# Fitting a minibinder to a helical surface

The surface we set out to examine belongs to a surface antigen domain-containing protein from Gammaproteobacteria. It is largely helical, with leucine, isoleucine, methionine and tyrosine side chains lying among charged ones, and it takes in a short strand and some loops. A 94-residue minibinder covered it using its second and third helices.

The target sequence: MKKGNYMRNSLVIRSIGFAFMFAISISTTQTYAQYERVEPITQSEYKERAHKILKFNADRDQWVGKSVDDLALAWGGPTDTYNRADGGRHVTYRERTYYKYSMLGSVSRYCDTLFVSNAKGIIQSWQASGSCDTLESMKQELINRYN

The starting binder: MFEEIKKNLEDLLKELREYNARMVEKIDGRGEVPTKEEIEELLSMIDKFKKIKQEKSEVVAELTPGQRKKILGLRAQFTEVVDDSVYRVKDSLN

Folding the sequences together gives this model.
Amino acid sequence: MKKGNYMRNSLVIRSIGFAFMFAISISTTQTYAQYERVEPITQSEYKERAHKILKFNADRDQWVGKSVDDLALAWGGPTDTYNRADGGRHVTYRERTYYKYSMLGSVSRYCDTLFVSNAKGIIQSWQASGSCDTLESMKQELINRYN
Amino acid sequence: MFEEIKKNLEDLLKELREYNARMVEKIDGRGEVPTKEEIEELLSMIDKFKKIKQEKSEVVAELTPGQRKKILGLRAQFTEVVDDSVYRVKDSLN
Repeated sequence: MKKGNYMRNSLVIRSIGFAFMFAISISTTQTYAQYERVEPITQSEYKERAHKILKFNADRDQWVGKSVDDLALAWGGPTDTYNRADGGRHVTYRERTYYKYSMLGSVSRYCDTLFVSNAKGIIQSWQASGSCDTLESMKQELINRYN
Repeated sequence: MFEEIKKNLEDLLKELREYNARMVEKIDGRGEVPTKEEIEELLSMIDKFKKIKQEKSEVVAELTPGQRKKILGLRAQFTEVVDDSVYRVKDSLN
């Protein structure tokens, strides 16, 4: 029987307290929410996630065909750079996408964006890895659900 | 080049839209649950999309602005239909 006839209530505990710079101690004793039952994600939440994925892609796609120097002016200096023998570069930007702290420890998750340039410094492609707003995360949710 | 990428994305988007229509009829219309094979079909289309992006990303850098806008628009349409399909399939599984 489908669950479509009751009010859907997503009780997925998402990371709260993103204020890393605040390091607010008032919730530091809690490390993880205990899940008795996981509610399905609502259609509205899926639309919001699709928008985040589109924005994530657009923010990166706009740099294809532009110089790594222009990227650095807009995004700042990269987290890491590797200079290839052919003169091209791998330029990586790491972003913390999740942070939760407690007195028992802290948990961080990262999204890495790798931009690949040619010898002229023109960005040819990008790829993302880690905890990113991508179709891969959406695919993985489906895989996890049916296993 | 441009025409090849465009055709590949248009063909894949058509395949996905047809899949989504079947799942709307099956799940929303008949209250049925997708089979494992149907779930794998959706996963396969997502993999095909990723492959097209990877294999043709450098070509996209060489397209005219108008051509690039068309390609990125097709990618955005694909993402929206995948989101709808994943939501529908996942919700049907509980």

Every structure and binding outcome here was computed, and none was measured. Each variant was built on, and compared with, the best design so far, which we'll call the baseline. Substitutions were always in the binder.

## 1. V82→A

We began in the third helix, where V82 rested against the target's L135. Trimming it to alanine brought a large predicted gain, and A82 entered the baseline.

Alanine still touched L135, and the binder's I46 now reached that leucine too, although L42 and R68 each lost a target contact. The smaller side chain probably let the helices settle around L135.

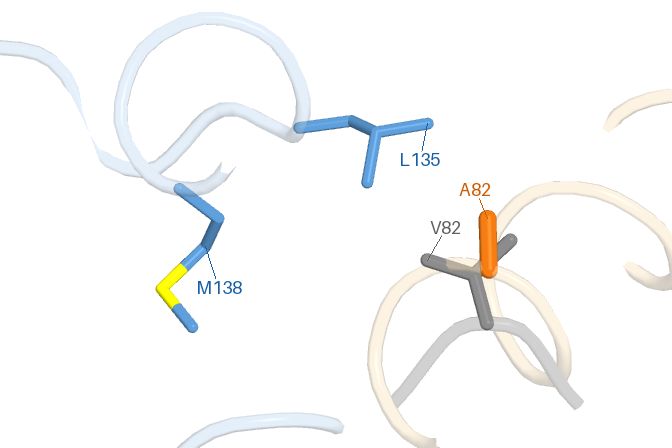
V82→A beside target L135 and M138, with the old side chain gray, the new one orange and target residues blue. The close-ups each come from a single predicted structure, whose polar contacts are dashed; the text counts only contacts that most of the models share.

## 2. I46→E, S57→D, D91→I

The binder's I46 lay against target L135 and K139, while S57 grazed target Q124 and S125, and D91 brushed target P40. Together, these substitutions were expected to hurt badly, and we left them behind.

No reliable binding arrangement emerged. Placing a carboxylate against L135 was a plausible cause, though its effect was not isolated.

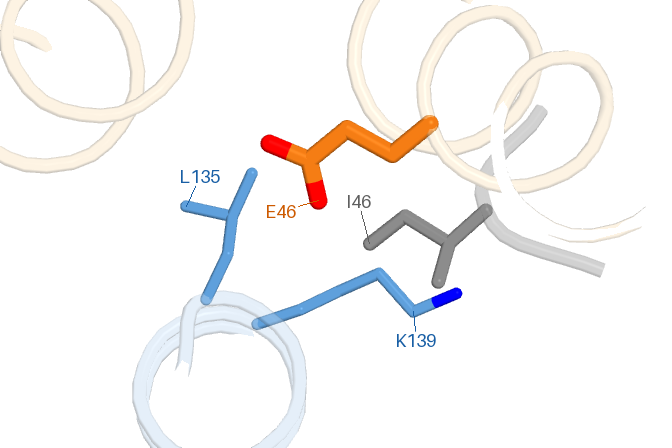
I46→E near target L135 and K139.

## 3. A61→Q

In the second helix, A61 sat against Q124 on the target's strand. Lengthening it to glutamine produced a large predicted loss, so alanine stayed.

Glutamine still met Q124, but the binder shifted on the target, suggesting that the longer side chain did not fit the original arrangement.

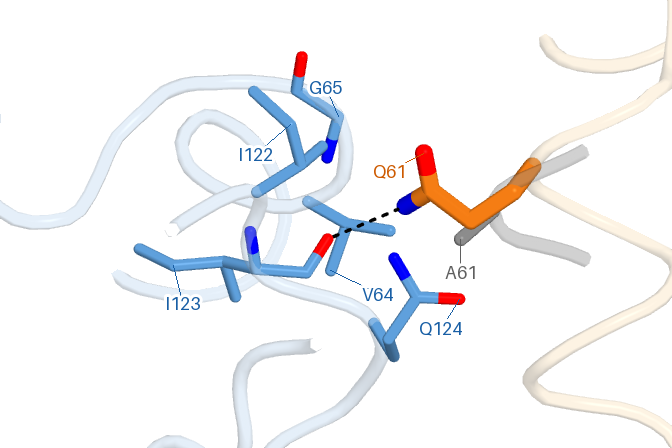
A61→Q among target V64, G65, I123 and Q124.

## 4. A82→R

Next, arginine replaced the alanine facing target L135. The predicted loss was severe, and the baseline kept A82.

The binder could no longer be placed with confidence. A long, charged side chain presumably had nowhere to go at a nonpolar spot where alanine had outperformed even valine.

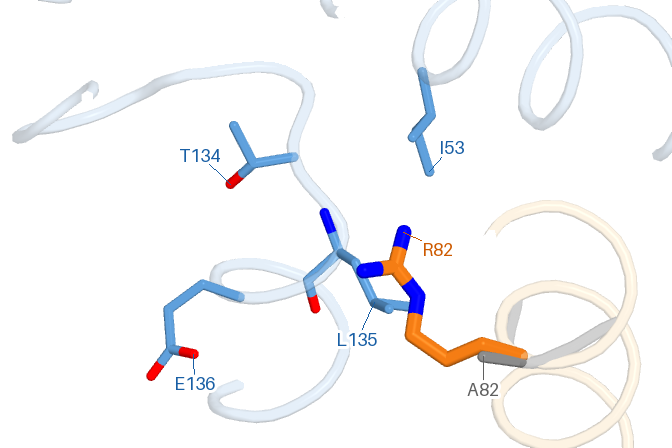
A82→R laid onto the earlier pose, near target I53, T134, L135 and E136.

## 5. K50→E, V60→I, R68→I

All three original residues only skimmed the target: K50 at E136, V60 at V64, and R68 at V64 and G65. This combination was expected to hurt greatly and was dropped.

There was no dependable model of the complex to inspect. Repulsion between the new glutamate and target E136 may have contributed, but the two isoleucines could not be cleared of blame.

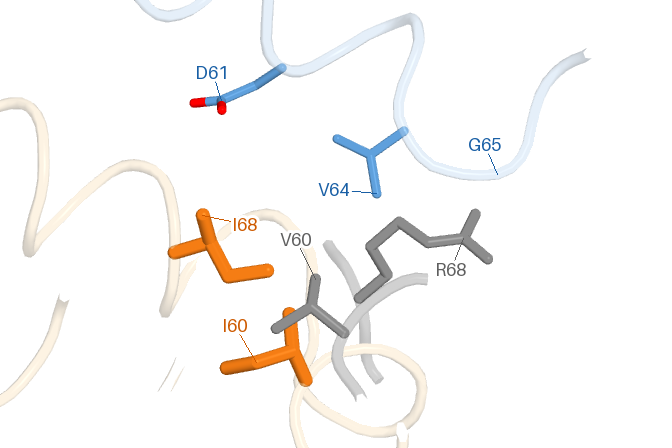
R68→I and V60→I laid onto the earlier pose, near target D61, V64 and G65.

## 6. K50→N, V86→I, D91→N

Here V86 leaned on target M138 and L142, while K50 and D91 made glancing contact with target E136 and P40, respectively. A large predicted gain carried all three substitutions into the baseline.

N50 formed a hydrogen bond to E136, I86 added target K139 to its neighbours, and N91 settled against P40. Elsewhere, binder D84 gained a backbone hydrogen bond to target Y46, and binder D83 lost touch with target A50. Fuller packing and neutral amides could both have helped, so no single substitution earned the credit.

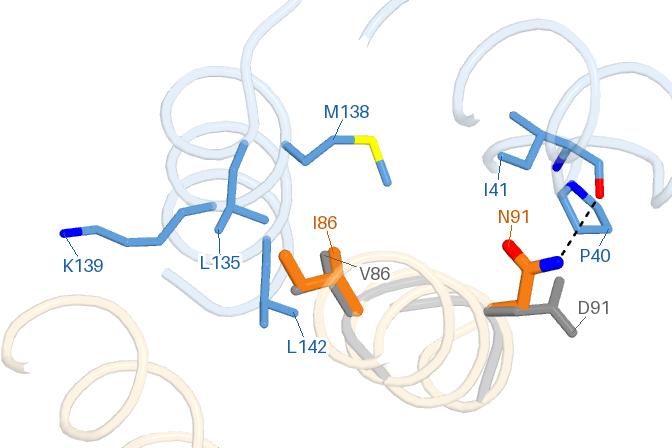
V86→I and D91→N near target P40, M138, K139 and L142, with the old binder laid onto the new pose.

## 7. N50→H

Histidine then replaced the asparagine that hydrogen-bonded to target E136. Predicted binding hardly moved, and N50 remained.

Histidine bonded to the same glutamate, so either donor apparently served.

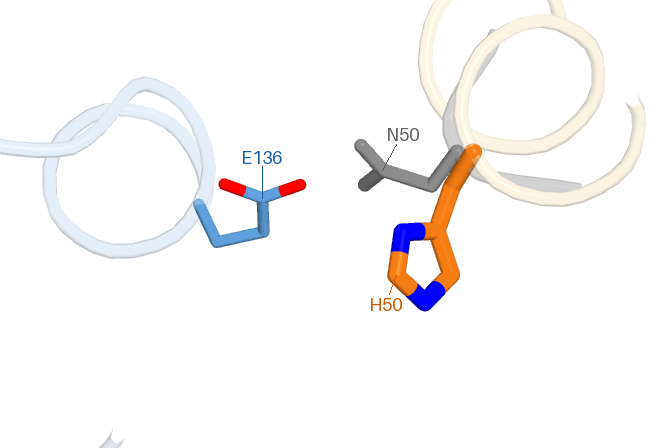
N50→H opposite target E136.

## 8. D83→L

In the third helix, D83 touched target Y46. Exchanging it for leucine was expected to help, and L83 joined the baseline.

Leucine nestled among target A50, I53, L135 and M138, bridging two helical stretches, although binder F78 lost contact with L135. Aspartate is costly to pull away from water, and a hydrocarbon of similar shape probably suited this greasy patch better.

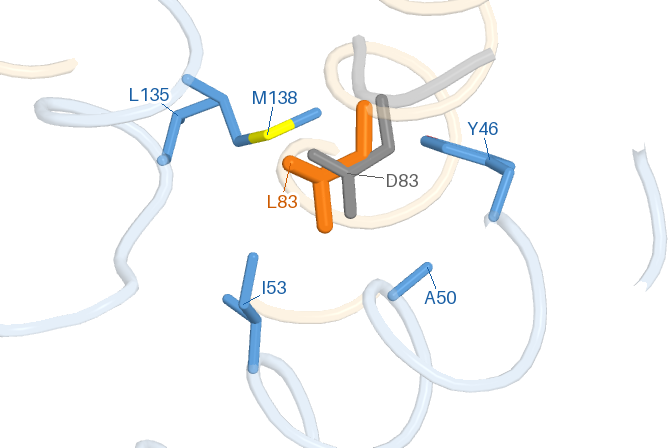
D83→L amid target Y46, A50, I53, L135 and M138.

## 9. Y87→F

The ring of Y87 lay against target I41 and Y46. Removing its hydroxyl left the prediction essentially unchanged, so we kept tyrosine.

Phenylalanine preserved both contacts, and binder L83 picked up Y46. The ring seemed to matter more than its hydroxyl.

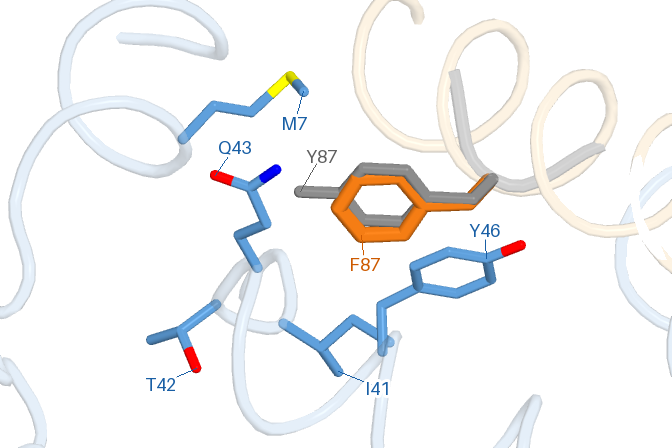
Y87→F beside target I41, T42, Q43 and Y46.

## 10. E58→Y

Back in the second helix, E58 scarcely reached target Q124. Tyrosine there was expected neither to help nor to hurt, and was not adopted.

The ring also just grazed Q124, suggesting a position too peripheral to use the added surface.

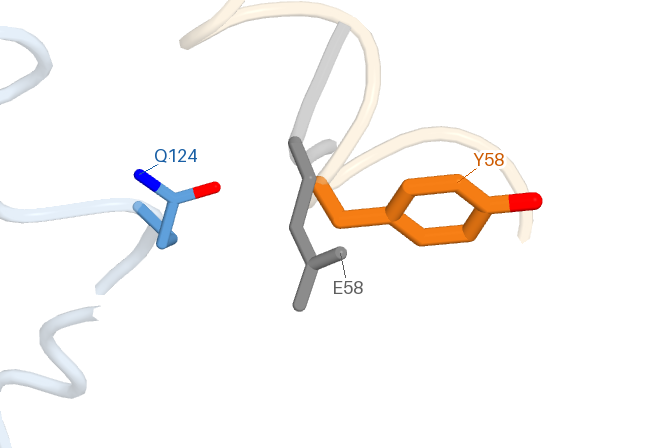
E58→Y near target Q124.

## 11. S57→P, E58→M, A61→L

These positions faced the target's strand: A61 packed against Q124, E58 brushed it, and S57 skimmed both Q124 and S125. Changing all three gave a predicted loss, and the baseline stood.

P57 remained lightly in touch with Q124, but M58 and L61 held no consistent target contact. Proline may have disturbed the helix, or leucine, like glutamine earlier, may have been too large at position 61.

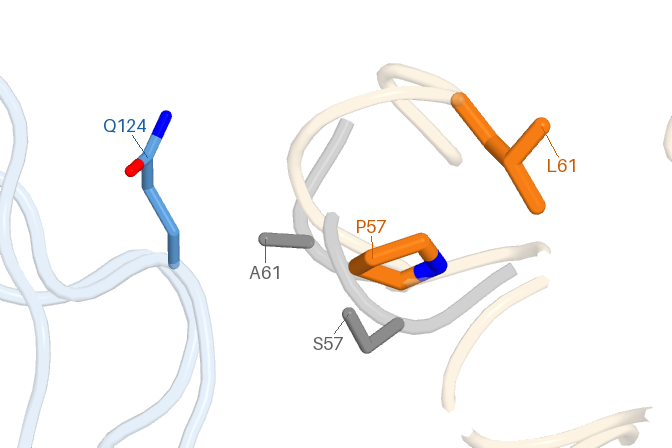
A61→L and S57→P near target Q124, with the old binder laid onto the new pose.

## 12. L83→W, D84→V, K90→R

L83 occupied the target's A50, I53, L135 and M138 patch, and D84 made its backbone hydrogen bond to target Y46. K90 formed a salt bridge with target E141 and lay along L142 and R145, near the like-charged R49. The trio was expected to hurt substantially and went no further.

W83 reached Y46 and R49 but left L135. V84 touched Y46 without the hydrogen bond, and R90 lost the salt bridge, lying by target I41 and the positive R145. An oversized ring and poorer charge pairing were both possible causes.

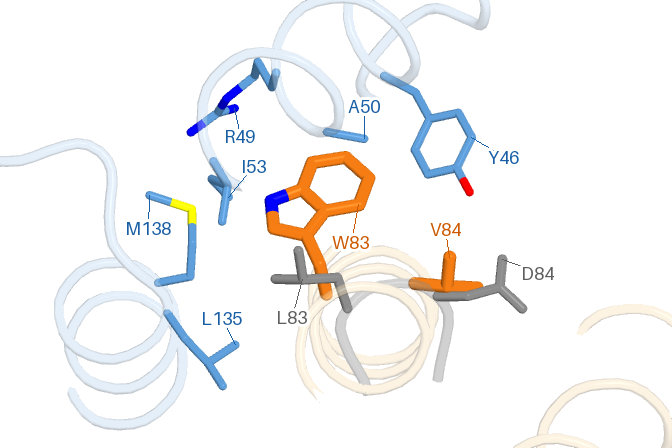
L83→W and D84→V among target Y46, R49, I53, L135 and M138.

## 13. R68→Y, E80→K, Y87→P

By now R68 touched target V64 and hydrogen-bonded to its backbone. E80 rested on target L54, and Y87 on target I41 and Y46. A heavy predicted loss ruled this variant out.

Y68 met target V64 and S125 and bonded to the backbone of W126, but K80 hardly reached L54, and P87 kept only Y46. Binder D84 also lost its backbone hydrogen bond. Proline was a natural suspect, since it removed a ring and tends to distort helices, but it was not tested alone.

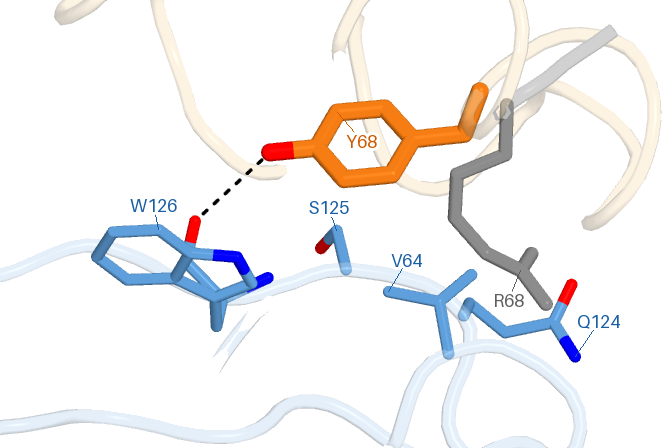
R68→Y near target V64, S125 and W126, with the old binder laid onto the new pose.

## 14. K90→Y

We returned to K90, paired with target E141, flanked by L142 and R145, and close to R49. With tyrosine, predicted binding came out about level, so lysine stayed.

Y90 lay against target I41, E141, L142 and R145, with a backbone hydrogen bond to the last. Broader packing and relief from the repulsion of R49 may have offset the missing salt bridge.

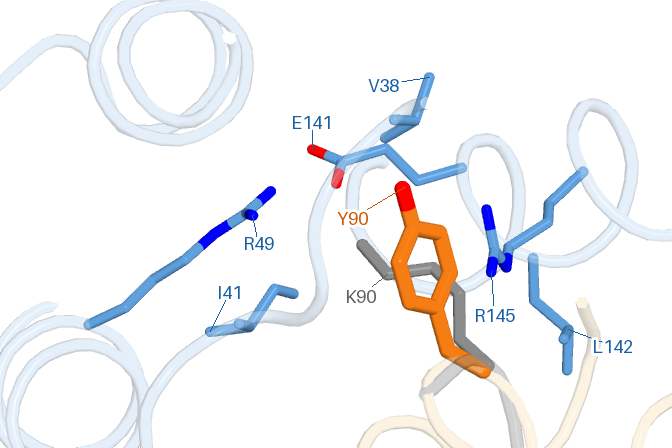
K90→Y among target I41, R49, E141, L142 and R145.

## 15. L72→V

L72 rested against target D61. Shortening it to valine made little predicted difference, and the baseline retained leucine.

Valine still reached D61. A hydrocarbon touching an aspartate probably gained little from extra length.

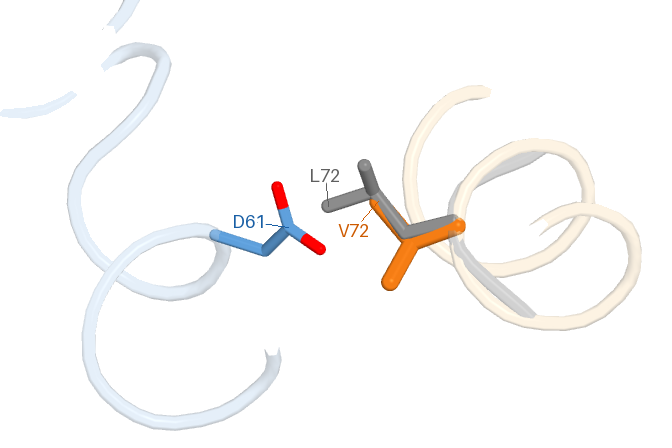
L72→V beside target D61.

## 16. L43→I, E58→K, I86→Y

L43 contacted target K139 and I143, E58 brushed target Q124, and I86 sat among target M138, K139 and L142. These substitutions were expected to hurt, and none was kept.

I43 added L142, while K58 stayed marginal. Y86 gave up K139 and hydrogen-bonded to target E141, and binder V89 and K90 lost their packing against L142 and R145, respectively. The tyrosine may have crowded its neighbours, though the other changes could have contributed.

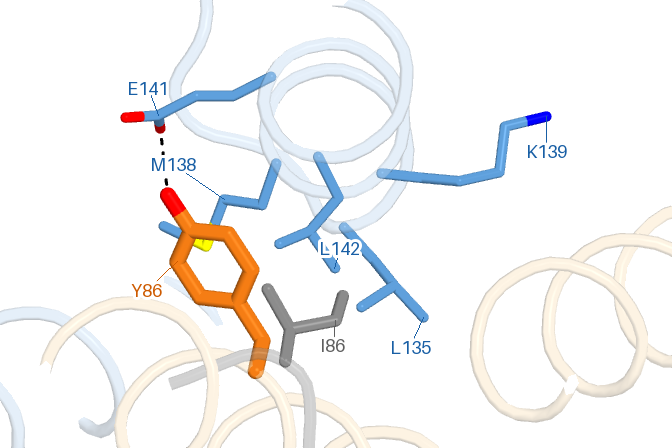
I86→Y among target M138, K139, E141 and L142.

## 17. L43→V, L83→Y, N94→D

L43 again lay on target K139 and I143, and L83 filled its nonpolar patch. The terminal N94 touched target P40 and hydrogen-bonded to R145. The outcome was a large predicted loss, leaving the baseline intact.

V43 kept its contacts, and D94 formed a salt bridge with R145. Y83, like tryptophan before it, reached target Y46 and R49 while abandoning L135, and binder I86 again lost target K139. The repetition pointed to a poor fit for large rings at position 83, although neither was tried alone.

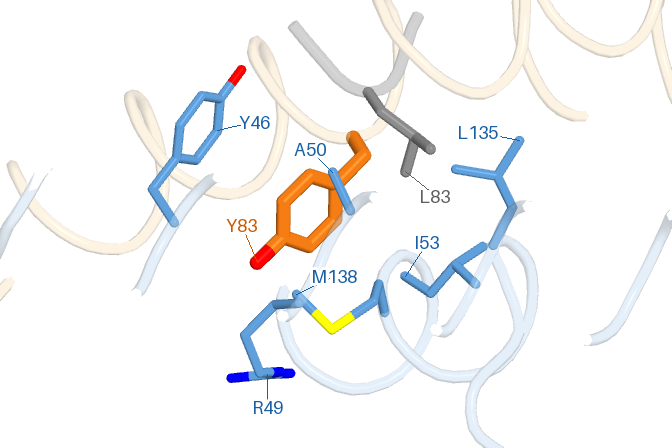
L83→Y amid target Y46, R49, I53, L135 and M138.

## What this target wanted from a binder

The best design combined K50→N, V82→A, D83→L, V86→I and D91→N. It showed a large predicted gain over the start, with a confidently modelled interface.

Its sequence: MFEEIKKNLEDLLKELREYNARMVEKIDGRGEVPTKEEIEELLSMIDKFNKIKQEKSEVVAELTPGQRKKILGLRAQFTEVALDSIYRVKNSLN

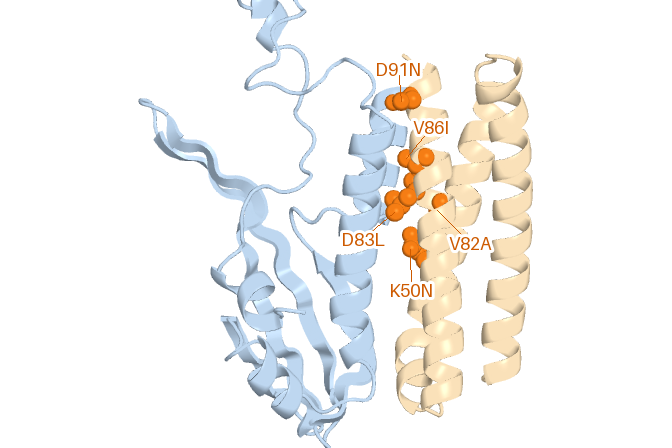
The whole final complex, with the target pale blue, the binder pale orange and side chains that differ from the start as orange spheres.

The predictions favored a closely fitted nonpolar core around target L135 and M138. The clearest evidence was for a small alanine at binder position 82 and a leucine at 83, each supported by a single substitution. Binder I46 and I86 extended that core, though I86 arrived as part of a group.

Around it, the favored design placed a hydrogen-bond donor at 50 for target E136, an aromatic ring at 87 for target I41 and Y46, alanine at 61 against target Q124, and asparagine at 91 beside target P40. Position 90 accepted lysine or tyrosine, and positions 58 and 72 tolerated the single substitutions tried.

The predictions argued most directly against arginine at 82 and glutamine at 61. With less certainty, because the changes came in groups, they also disfavored acids at 46 and 50, large rings at 83 and 86, and proline within either contacting helix.